# Changes to a nanobody against an Acidobacteriota PilT domain protein

The binder covers a largely helical surface of a PilT domain protein from Acidobacteriota, where hydrophobic side chains lie among polar and charged ones. The binder is a 113-residue nanobody, numbered sequentially along its chain rather than by an antibody scheme. All structures and effects on binding are computed, not measured.

Target sequence: MSRIFWDTNVFIYLFENHAIHQKEAMALRTKMLVRGDELITSWVTVGEIQVQSPRRASIGNYSKYRDVIVQTARVLAFEEVASDRYREVRQLTSVRGPDAMQLACAAAAGVEIFVTNDKKLHGLQVPGIHFIASIASAEHLL

Starting binder: DVQLVESGGGLVQPGGSLRLSCAASESTVGTRIYAWYRQGPGEQRELVAVIFVGGGTNYADSVKGRFTISRDNAKNMVYLLMSNLRPEDTAVYYCNRERRGPWGQGTQVTVSS

Folding the sequences together gives this model.
């Protein structure tokens, strides 16, 4: 049983019909449910999901996406411990903005895998995060 | 928090069929992720099937091709149609919103000749 952090786009793939990535997100979530892994994210995810992509605006209901995320995941706030981790992320990497906040929240919680398809993040070493992996790779690591 | 009440279990012969029902106290079944779990005698609770918000489904390998999860949003119901039942499917079946507890009482399914 592990703590697994999902970034914003992993939830979007779960919610939206993407030929390959939706199936990958469903497979990852199913394996986590079989294993009893804890799904973690942050309120940054909730904020981002309501404002990203014109496609989501046409089908999206903020209340609907928020409700699914809160039901599915433990949603972390960016508080004191995460703020200390944010400093480390900014010192150790070139990551900025929402990605740095997501990494900081994950590191503060101590997670086995930070799941993202953003290739720019895959090579990073962040204390408190054991692996940073794509959706497909995360499923294989579990 | 939401109340989930399972029903539809019973005694059935091998090869038979049953439909389990999960009545949710909330009015938004179609906007949540639901799952069926089961627990056999002396076993740990295991995932059986999951239905995602978009309607996509996944199953444990042991039930693929035999079980179907579905929902009726108007009735606030989630279903598990079980076909070609085997003795190893004998368990208490639970529905849940995929997050840990609270669990309902479950519904007993017994597959025996």
């Amino acid at each position: 049983m592990s703590r697994i952090f999902w970034d914003t786009n992993v939830f979007i793939y779960l919610f939206e019909n993407h030929a390959i990535h939706q199936k990958e997100a469903m497979a990852l979530r199913t394996k986590m449910l079989v294993r009893g892994d804890e799904l973690i994210t942050s309120w940054v995810t909730v904020g981002e999901i309501q404002v990203q992509s014109p496609r989501r605006a046409s089908i999206g209901n903020y209340s609907k996406y928020r409700d699914v995320i809160v039901q599915t995941a433990r949603v972390l706030a960016f508080e004191e411990v995460a703020s200390d981790r944010y400093r480390e992320v900014r010192q150790l990497t070139s990551v900025r903005g929402p990605d740095a906040m997501q990494l900081a929240c994950a590191a503060a919680a101590g997670v086995e895998i930070f799941v993202t398809n953003d290739k720019k993040l895959h090579g990073l070493q962040v204390p408190g995060i054991h692996f940073i992996a794509s959706i497909a790779s995360a499923e294989h690591l579990l | 928090d939401v109340q989930l009440v399972e029903s539809g279990g019973g005694l059935v012969q091998p090869g038979g069929s049953l439909r389990l029902s999960c009545a949710a106290s909330e009015s938004t079944v179609g906007t949540r992720i639901y799952a069926w779990y089961r627990q056999g005698p002396g076993e740990q609770r295991e995932l059986v099937a999951v239905i995602f918000v978009g309607g996509g489904t996944n199953y444990a390998d042991s039930v693929k091709g035999r079980f179907t999860i579905s929902r009726d949003n108007a009735k606030n119901m989630v279903y598990l149609l079980m076909s070609n039942l085997r003795p190893e499917d004998t368990a208490v079946y639970y529905c849940n919103r995929e997050r840990r507890g609270p669990w309902g009482q479950g519904t007993q399914v017994t597959v025996s000749s």

In the starting model, the binder's CDR1 lies along target Lys64, Asp67, Val68 and Gln71. In CDR2, Phe52 rests against target Leu14, Met26 and Arg29, and Asn58 hydrogen-bonds to target Met26 and Thr30. Framework Leu47 covers target Leu33 and Val34, while CDR3 reaches target Arg29, Leu33, Gln71 and Thr72. Each mutant is made from the running best and compared with it.

## 1. Positions 33, 52, 99 and 100

For Ile33→Phe + Phe52→Ser + Arg99→Lys + Arg100→Thr, the predicted effect is strongly detrimental. The mutant cannot be placed reliably on the target. Neither arginine has a persistent contact beforehand, so the likelier causes are the loss of the Phe52 ring and the added bulk at position 33, next to target Val68. The starting design remains the running best.

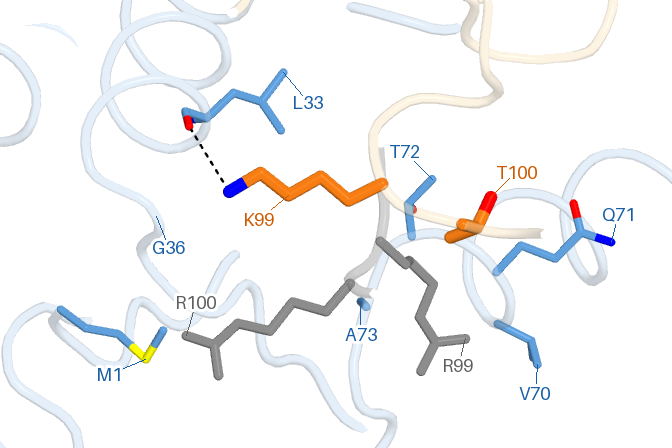
Arg99→Lys and Arg100→Thr near target Leu33, Gln71 and Thr72, with old side chains in gray, new ones in orange and target residues in blue. Here and below, any dashes link polar atoms that lie close in one sampled model; the text follows the consensus of the predictions, so the two can differ.

## 2. Position 32

As a result of Arg32→Tyr, predicted affinity increases. The CDR1 arginine forms a salt bridge with target Asp67 and lies against Gln71. Tyrosine gives up the charge pair but contacts Asp67, Val68 and Gln71, suggesting that a broad ring suits this helix surface better than a flexible charged chain. This mutant becomes the running best.

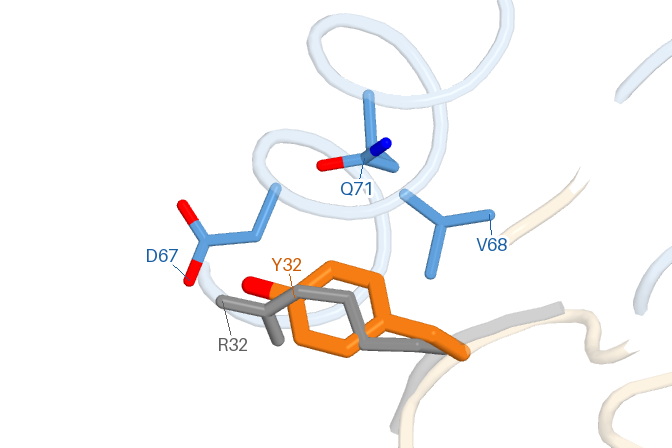
Arg32→Tyr beside target Asp67, Val68 and Gln71.

## 3. Positions 31, 52 and 99

The modelled consequence of Thr31→Leu + Phe52→Ile + Arg99→Ile for complex formation is a large loss. No dependable binding geometry emerges. Thr31 and Arg99 only graze the target in the running best, which points to Phe52: branched isoleucine may not fill the space a flat ring occupies among target Leu14, Met26 and Arg29. The changes are discarded.

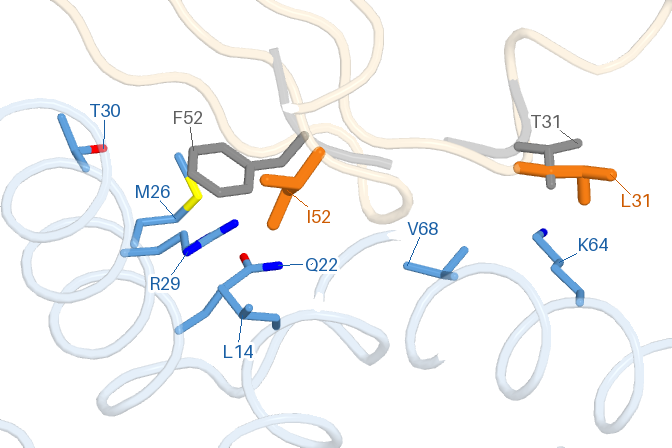
Phe52→Ile and Thr31→Leu with target Leu14, Met26, Arg29, Lys64 and Val68.

## 4. Positions 28, 31, 54 and 58

After Thr28→Asn + Thr31→Asn + Gly54→Gln + Asn58→Gly, the binder is predicted to bind much more tightly. Gln54 reaches target Phe15 and hydrogen-bonds to its backbone, where glycine had no lasting contact. Asn31 sits more fully against target Lys64, while Asn28 stays out of the interface.

Gly58 gives up a hydrogen bond to target Thr30, but binder Val50 now meets that residue, perhaps because the smaller neighbor allows a closer approach. The binder's Ile33 gains a backbone hydrogen bond to target Gln71, while Tyr32 and Arg97 lose some packing. No single change can be credited, and all four enter the running best.

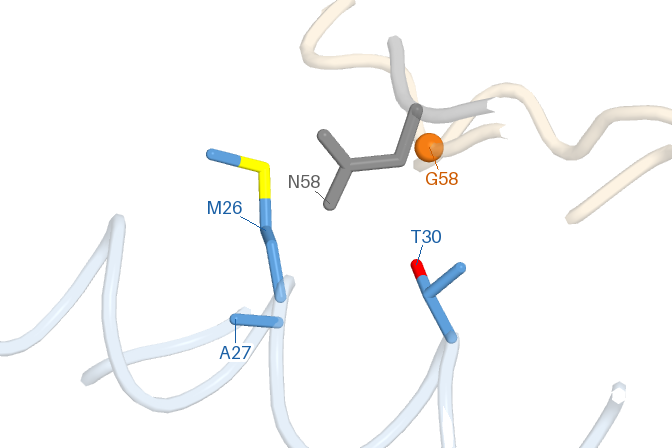
Asn58→Gly beside target Met26, Ala27 and Thr30.

## 5. Position 99

Predicted binding with Arg99→Pro holds about level. In the running best, this CDR3 arginine lies along target Thr72, Ala73 and Arg74 and hydrogen-bonds to the Ala73 backbone. Proline only brushes target Arg29 and Leu33, but binder Arg100 moves against target Gln71, which may compensate. The change is not kept.

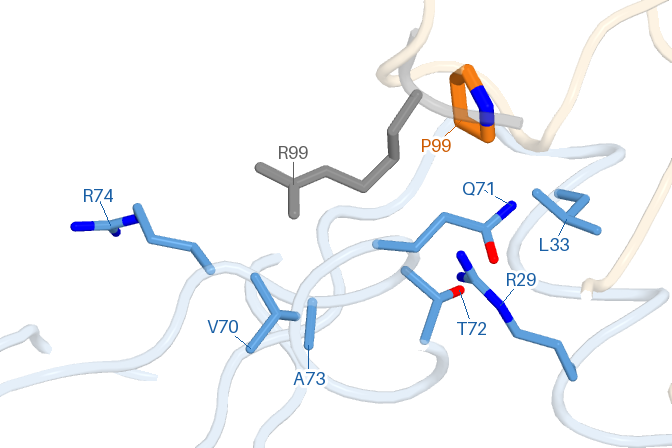
Arg99→Pro among target Arg29, Leu33, Thr72, Ala73 and Arg74.

## 6. Positions 31, 32, 56 and 99

For Asn31→Asp + Tyr32→Ser + Gly56→Ala + Arg99→Asn, the computed verdict is strongly detrimental. Asp31 gains a salt bridge with target Lys64 and Ala56 meets target Met26, but Ser32 hardly reaches target Gln71 and Asn99 loses hold of the target. Since proline is tolerated at 99, losing the arginine may not explain the drop alone, and removing the Tyr32 ring may contribute. The running best stands.

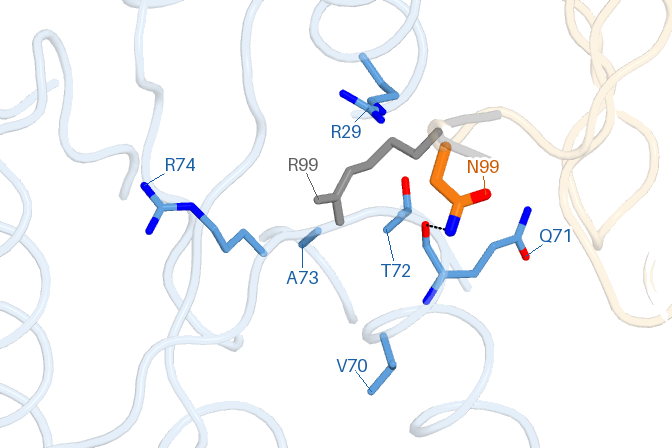
Arg99→Asn near target Thr72, Ala73 and Arg74.

## 7. Positions 32, 33 and 97

As a result of Tyr32→Leu + Ile33→Arg + Arg97→Val, predicted affinity decreases sharply. The mutant has no well-defined position on the target. All three original residues adjoin target Gln71, and Ile33 also contacts target Val68. Placing a charge against that hydrophobic side chain is a plausible cause, though it is not tested alone. None of the changes is retained.

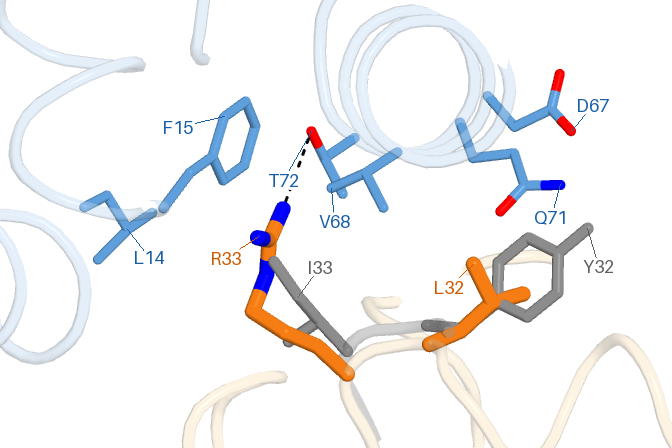
Ile33→Arg and Tyr32→Leu near target Asp67, Val68 and Gln71.

## 8. Position 98

The modelled consequence of Glu98→Gly for complex formation is a large loss. The CDR3 glutamate forms a salt bridge with target Arg29, hydrogen-bonds to Thr72 and lies against Leu33. Glycine offers none of this and merely skims target Gln71.

Binder Arg97 gains a hydrogen bond to that glutamine, but Ile33 loses its own, and binder Val53 and Arg99 lose contact with target Val68 and Thr72, respectively. In this version of the loop, Glu98 appears to serve as an anchor, and it stays.

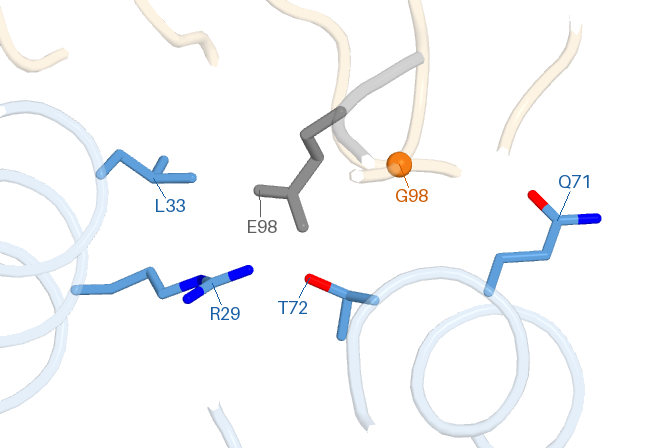
Glu98→Gly with target Arg29, Leu33, Gln71 and Thr72.

## 9. Positions 33, 54, 59 and 99

After Ile33→Val + Gln54→Leu + Tyr59→Val + Arg99→Phe, the binder is expected to bind far more loosely. Its placement on the target becomes uncertain. Valine shortens the side chain facing target Val68, and leucine cannot make the side-chain hydrogen bond that glutamine offers the target's Phe15 backbone. Their effects cannot be separated from those at 59 and 99, and the mutant is dropped.

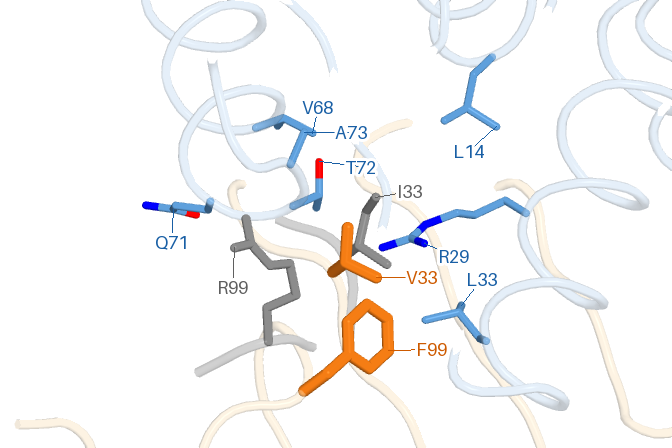
Arg99→Phe and Ile33→Val near target Val68, Gln71, Thr72 and Ala73.

## 10. Positions 52, 59 and 99

Predicted binding with Phe52→Pro + Tyr59→Trp + Arg99→Ser worsens greatly. No credible complex is obtained. Tyr59 is peripheral, just reaching target Thr30, whereas proline at 52 removes the ring from target Leu14, Met26 and Arg29 and may also distort CDR2. The running best is unchanged.

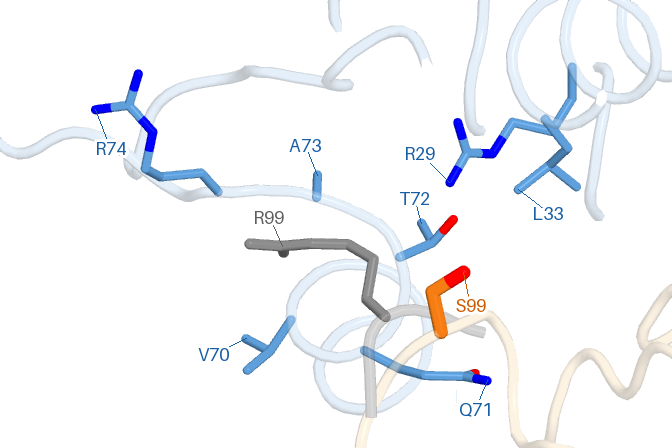
Arg99→Ser, overlaid on the earlier design's pose, near target Thr72, Ala73 and Arg74.

## 11. Position 53

For Val53→Leu, the predicted effect is inconsequential. The CDR2 valine contacts target Val68, and the longer leucine extends to Phe15 and Tyr65 as well. This hydrophobic patch accommodates the extra carbon, but binder Ile33 loses its backbone hydrogen bond to target Gln71, possibly offsetting the gain. The running best keeps valine.

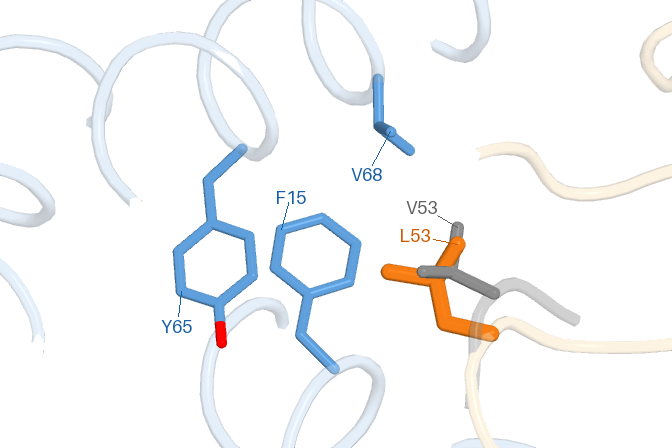
Val53→Leu beside target Phe15, Tyr65 and Val68.

## 12. Positions 33, 52, 54 and 59

As a result of Ile33→Ser + Phe52→Leu + Gln54→Tyr + Tyr59→Leu, predicted affinity decreases steeply. The binder finds no convincing position. Serine removes hydrophobic bulk facing target Val68, leucine replaces the ring beside target Met26, and tyrosine displaces the amide bonded to target Phe15. Any of these could be responsible, and the set is rejected.

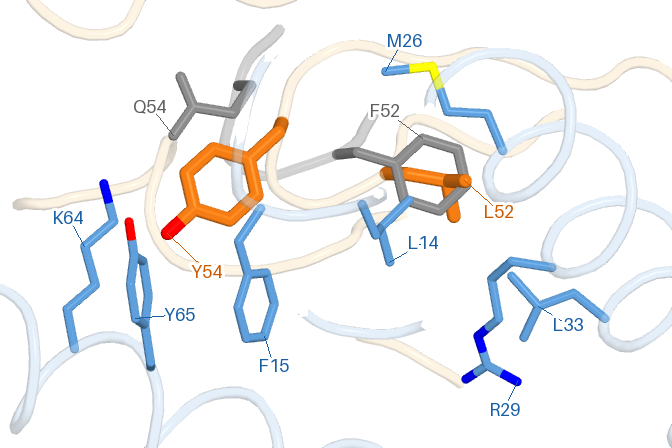
Gln54→Tyr and Phe52→Leu near target Leu14, Phe15, Met26 and Arg29.

## 13. Positions 53, 98 and 99

The modelled consequence of Val53→Leu + Glu98→Gly + Arg99→Pro for complex formation is a gain. Individually, two of these changes are neutral and Glu98→Gly is strongly unfavorable, so their effects depend on one another.

Leu53 again spans target Phe15, Tyr65 and Val68. The salt bridge to target Arg29 disappears, but Pro99 takes over the glutamate's packing against target Leu33 and Thr72. Binder Arg97 and the Arg100 backbone now hydrogen-bond to target Gln71, while binder Ile33 loses its bond there. Flexible glycine next to rigid proline plausibly lets CDR3 settle into a different arrangement. This mutant becomes the running best.

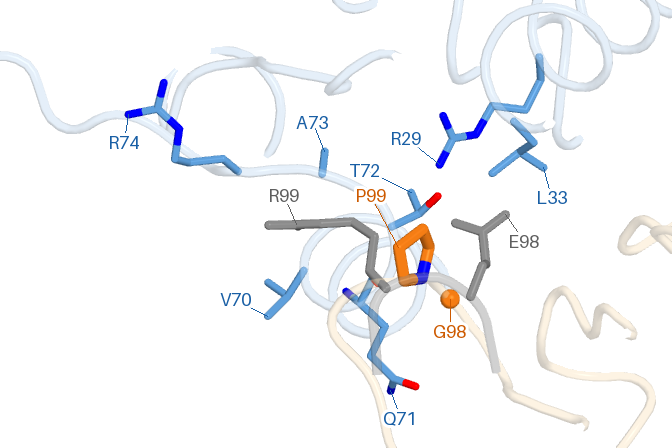
Arg99→Pro and Glu98→Gly with target Arg29, Leu33, Gln71 and Thr72.

## 14. Positions 31, 32, 50 and 100

After Asn31→His + Tyr32→Phe + Val50→Thr + Arg100→Phe, the binder is predicted to bind much more loosely. His31 still meets target Lys64, and Phe32 lies against target Asp67, Val68 and Gln71. Arg100, however, had run along target Gln71, Ala73 and Arg74 with hydrogen bonds to the backbone, whereas Phe100 turns to target Trp6, Arg29, Leu33 and Leu39.

The binder reorients: Thr50 meets target Met26 instead of Thr30 and Leu33, Leu47 leaves target Leu33 and Val34, and Ile33 leaves target Val68. The new contacts apparently do not repay these losses, and the running best stands.

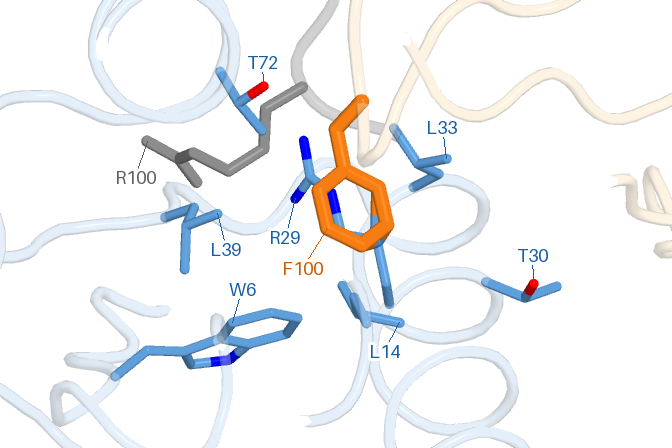
Arg100→Phe near target Trp6, Arg29, Leu33 and Leu39, with the old binder overlaid on the new pose.

## 15. Positions 33, 56 and 59

Predicted binding with Ile33→Gln + Gly56→Val + Tyr59→Gln worsens. Gln33 still contacts target Val68, Val56 adds contact with target Met26, and position 59 remains marginal. At target Gln71, the hydrogen bond from binder Arg97 gives way to one from the Gly101 backbone. These contacts do not clearly explain the decline, although a polar amide may suit Val68 less well than isoleucine. The changes are not kept.

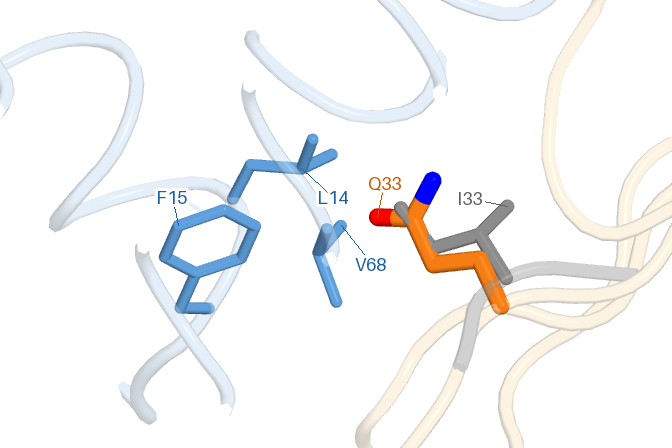
Ile33→Gln near target Leu14, Phe15 and Val68.

## 16. Positions 54, 58, 98 and 99

For Gln54→Leu + Gly58→Asn + Gly98→Glu + Pro99→Arg, the computed verdict is strongly detrimental. Glu98 regains its salt bridge with target Arg29 and Asn58 its hydrogen bond to target Thr30, but binder Arg97 and Arg100 lose their bonds to target Gln71. Leu54 rests against target Glu16 and Asn17, without the bond to the Phe15 backbone.

This sequence differs from mutant 11 only at 54 and 58, so the size of the loss suggests that Gln54, Gly58 or both matter. The running best retains them.

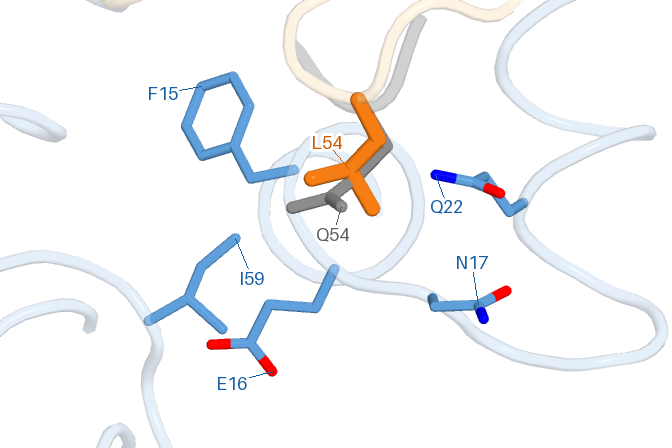
Gln54→Leu beside target Phe15, Glu16 and Asn17.

## 17. Positions 58, 98 and 100

As a result of Gly58→Ser + Gly98→Leu + Arg100→Phe, predicted affinity decreases sharply. Ser58 makes no persistent contact, Leu98 meets target Met26, and Phe100 only grazes the target, without the arginine's hydrogen bonds. As in mutant 14, the binder reorients, taking Leu47 off target Leu33 and Val34 and Ile33 off target Val68. The shared Arg100→Phe change is the likeliest cause, though it is never isolated. The mutant is discarded.

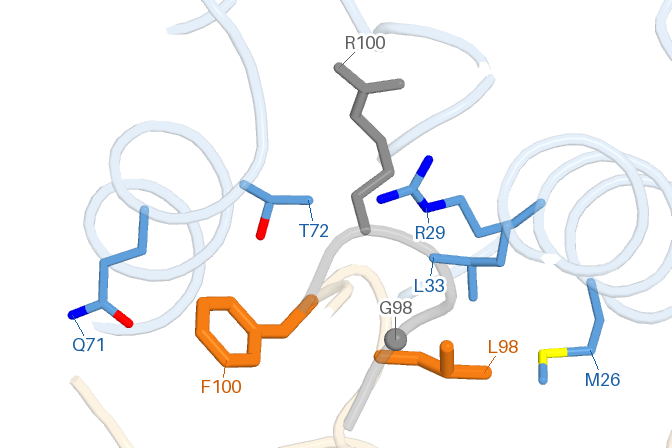
Arg100→Phe and Gly98→Leu near target Met26, Arg29, Leu33 and Gln71, with the old binder overlaid on the new pose.

## Best design and target preferences

Mutant 13 is the best design overall, with a confidently modelled interface and much stronger predicted binding than the start. It carries Thr28→Asn + Thr31→Asn + Arg32→Tyr + Val53→Leu + Gly54→Gln + Asn58→Gly + Glu98→Gly + Arg99→Pro.

Final binder: DVQLVESGGGLVQPGGSLRLSCAASESNVGNYIYAWYRQGPGEQRELVAVIFLQGGTGYADSVKGRFTISRDNAKNMVYLLMSNLRPEDTAVYYCNRGPRGPWGQGTQVTVSS

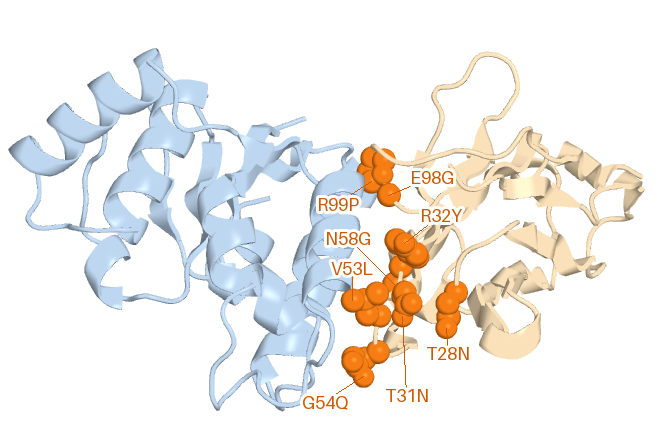
The whole final complex, with the target in pale blue, the binder in pale orange and side chains that differ from the start as orange spheres.

The predictions favor hydrophobic coverage of the target's helices: binder Phe52 against Leu14, Met26 and Arg29, Ile33 and Leu53 around Val68, and Leu47, Val50 and Pro99 around Leu33. Tyrosine is preferred to arginine at binder position 32. Every mutant replacing Phe52 or Ile33 is predicted to bind more weakly, although each carries other changes too.

The favored polar contacts run largely to the target's backbone, from binder Gln54 to Phe15 and from Arg100 to Gln71 and Ala73, with Arg97 also bonding to Gln71. Binder position 58 is favored as glycine, at least alongside Gln54. At 98 and 99, the predictions support either a glutamate anchored to target Arg29 or, better, Gly98 and Pro99 together with Leu53. They argue against removing Glu98 alone, putting phenylalanine at 100, or pursuing salt bridges at the expense of the surrounding packing and hydrogen bonds.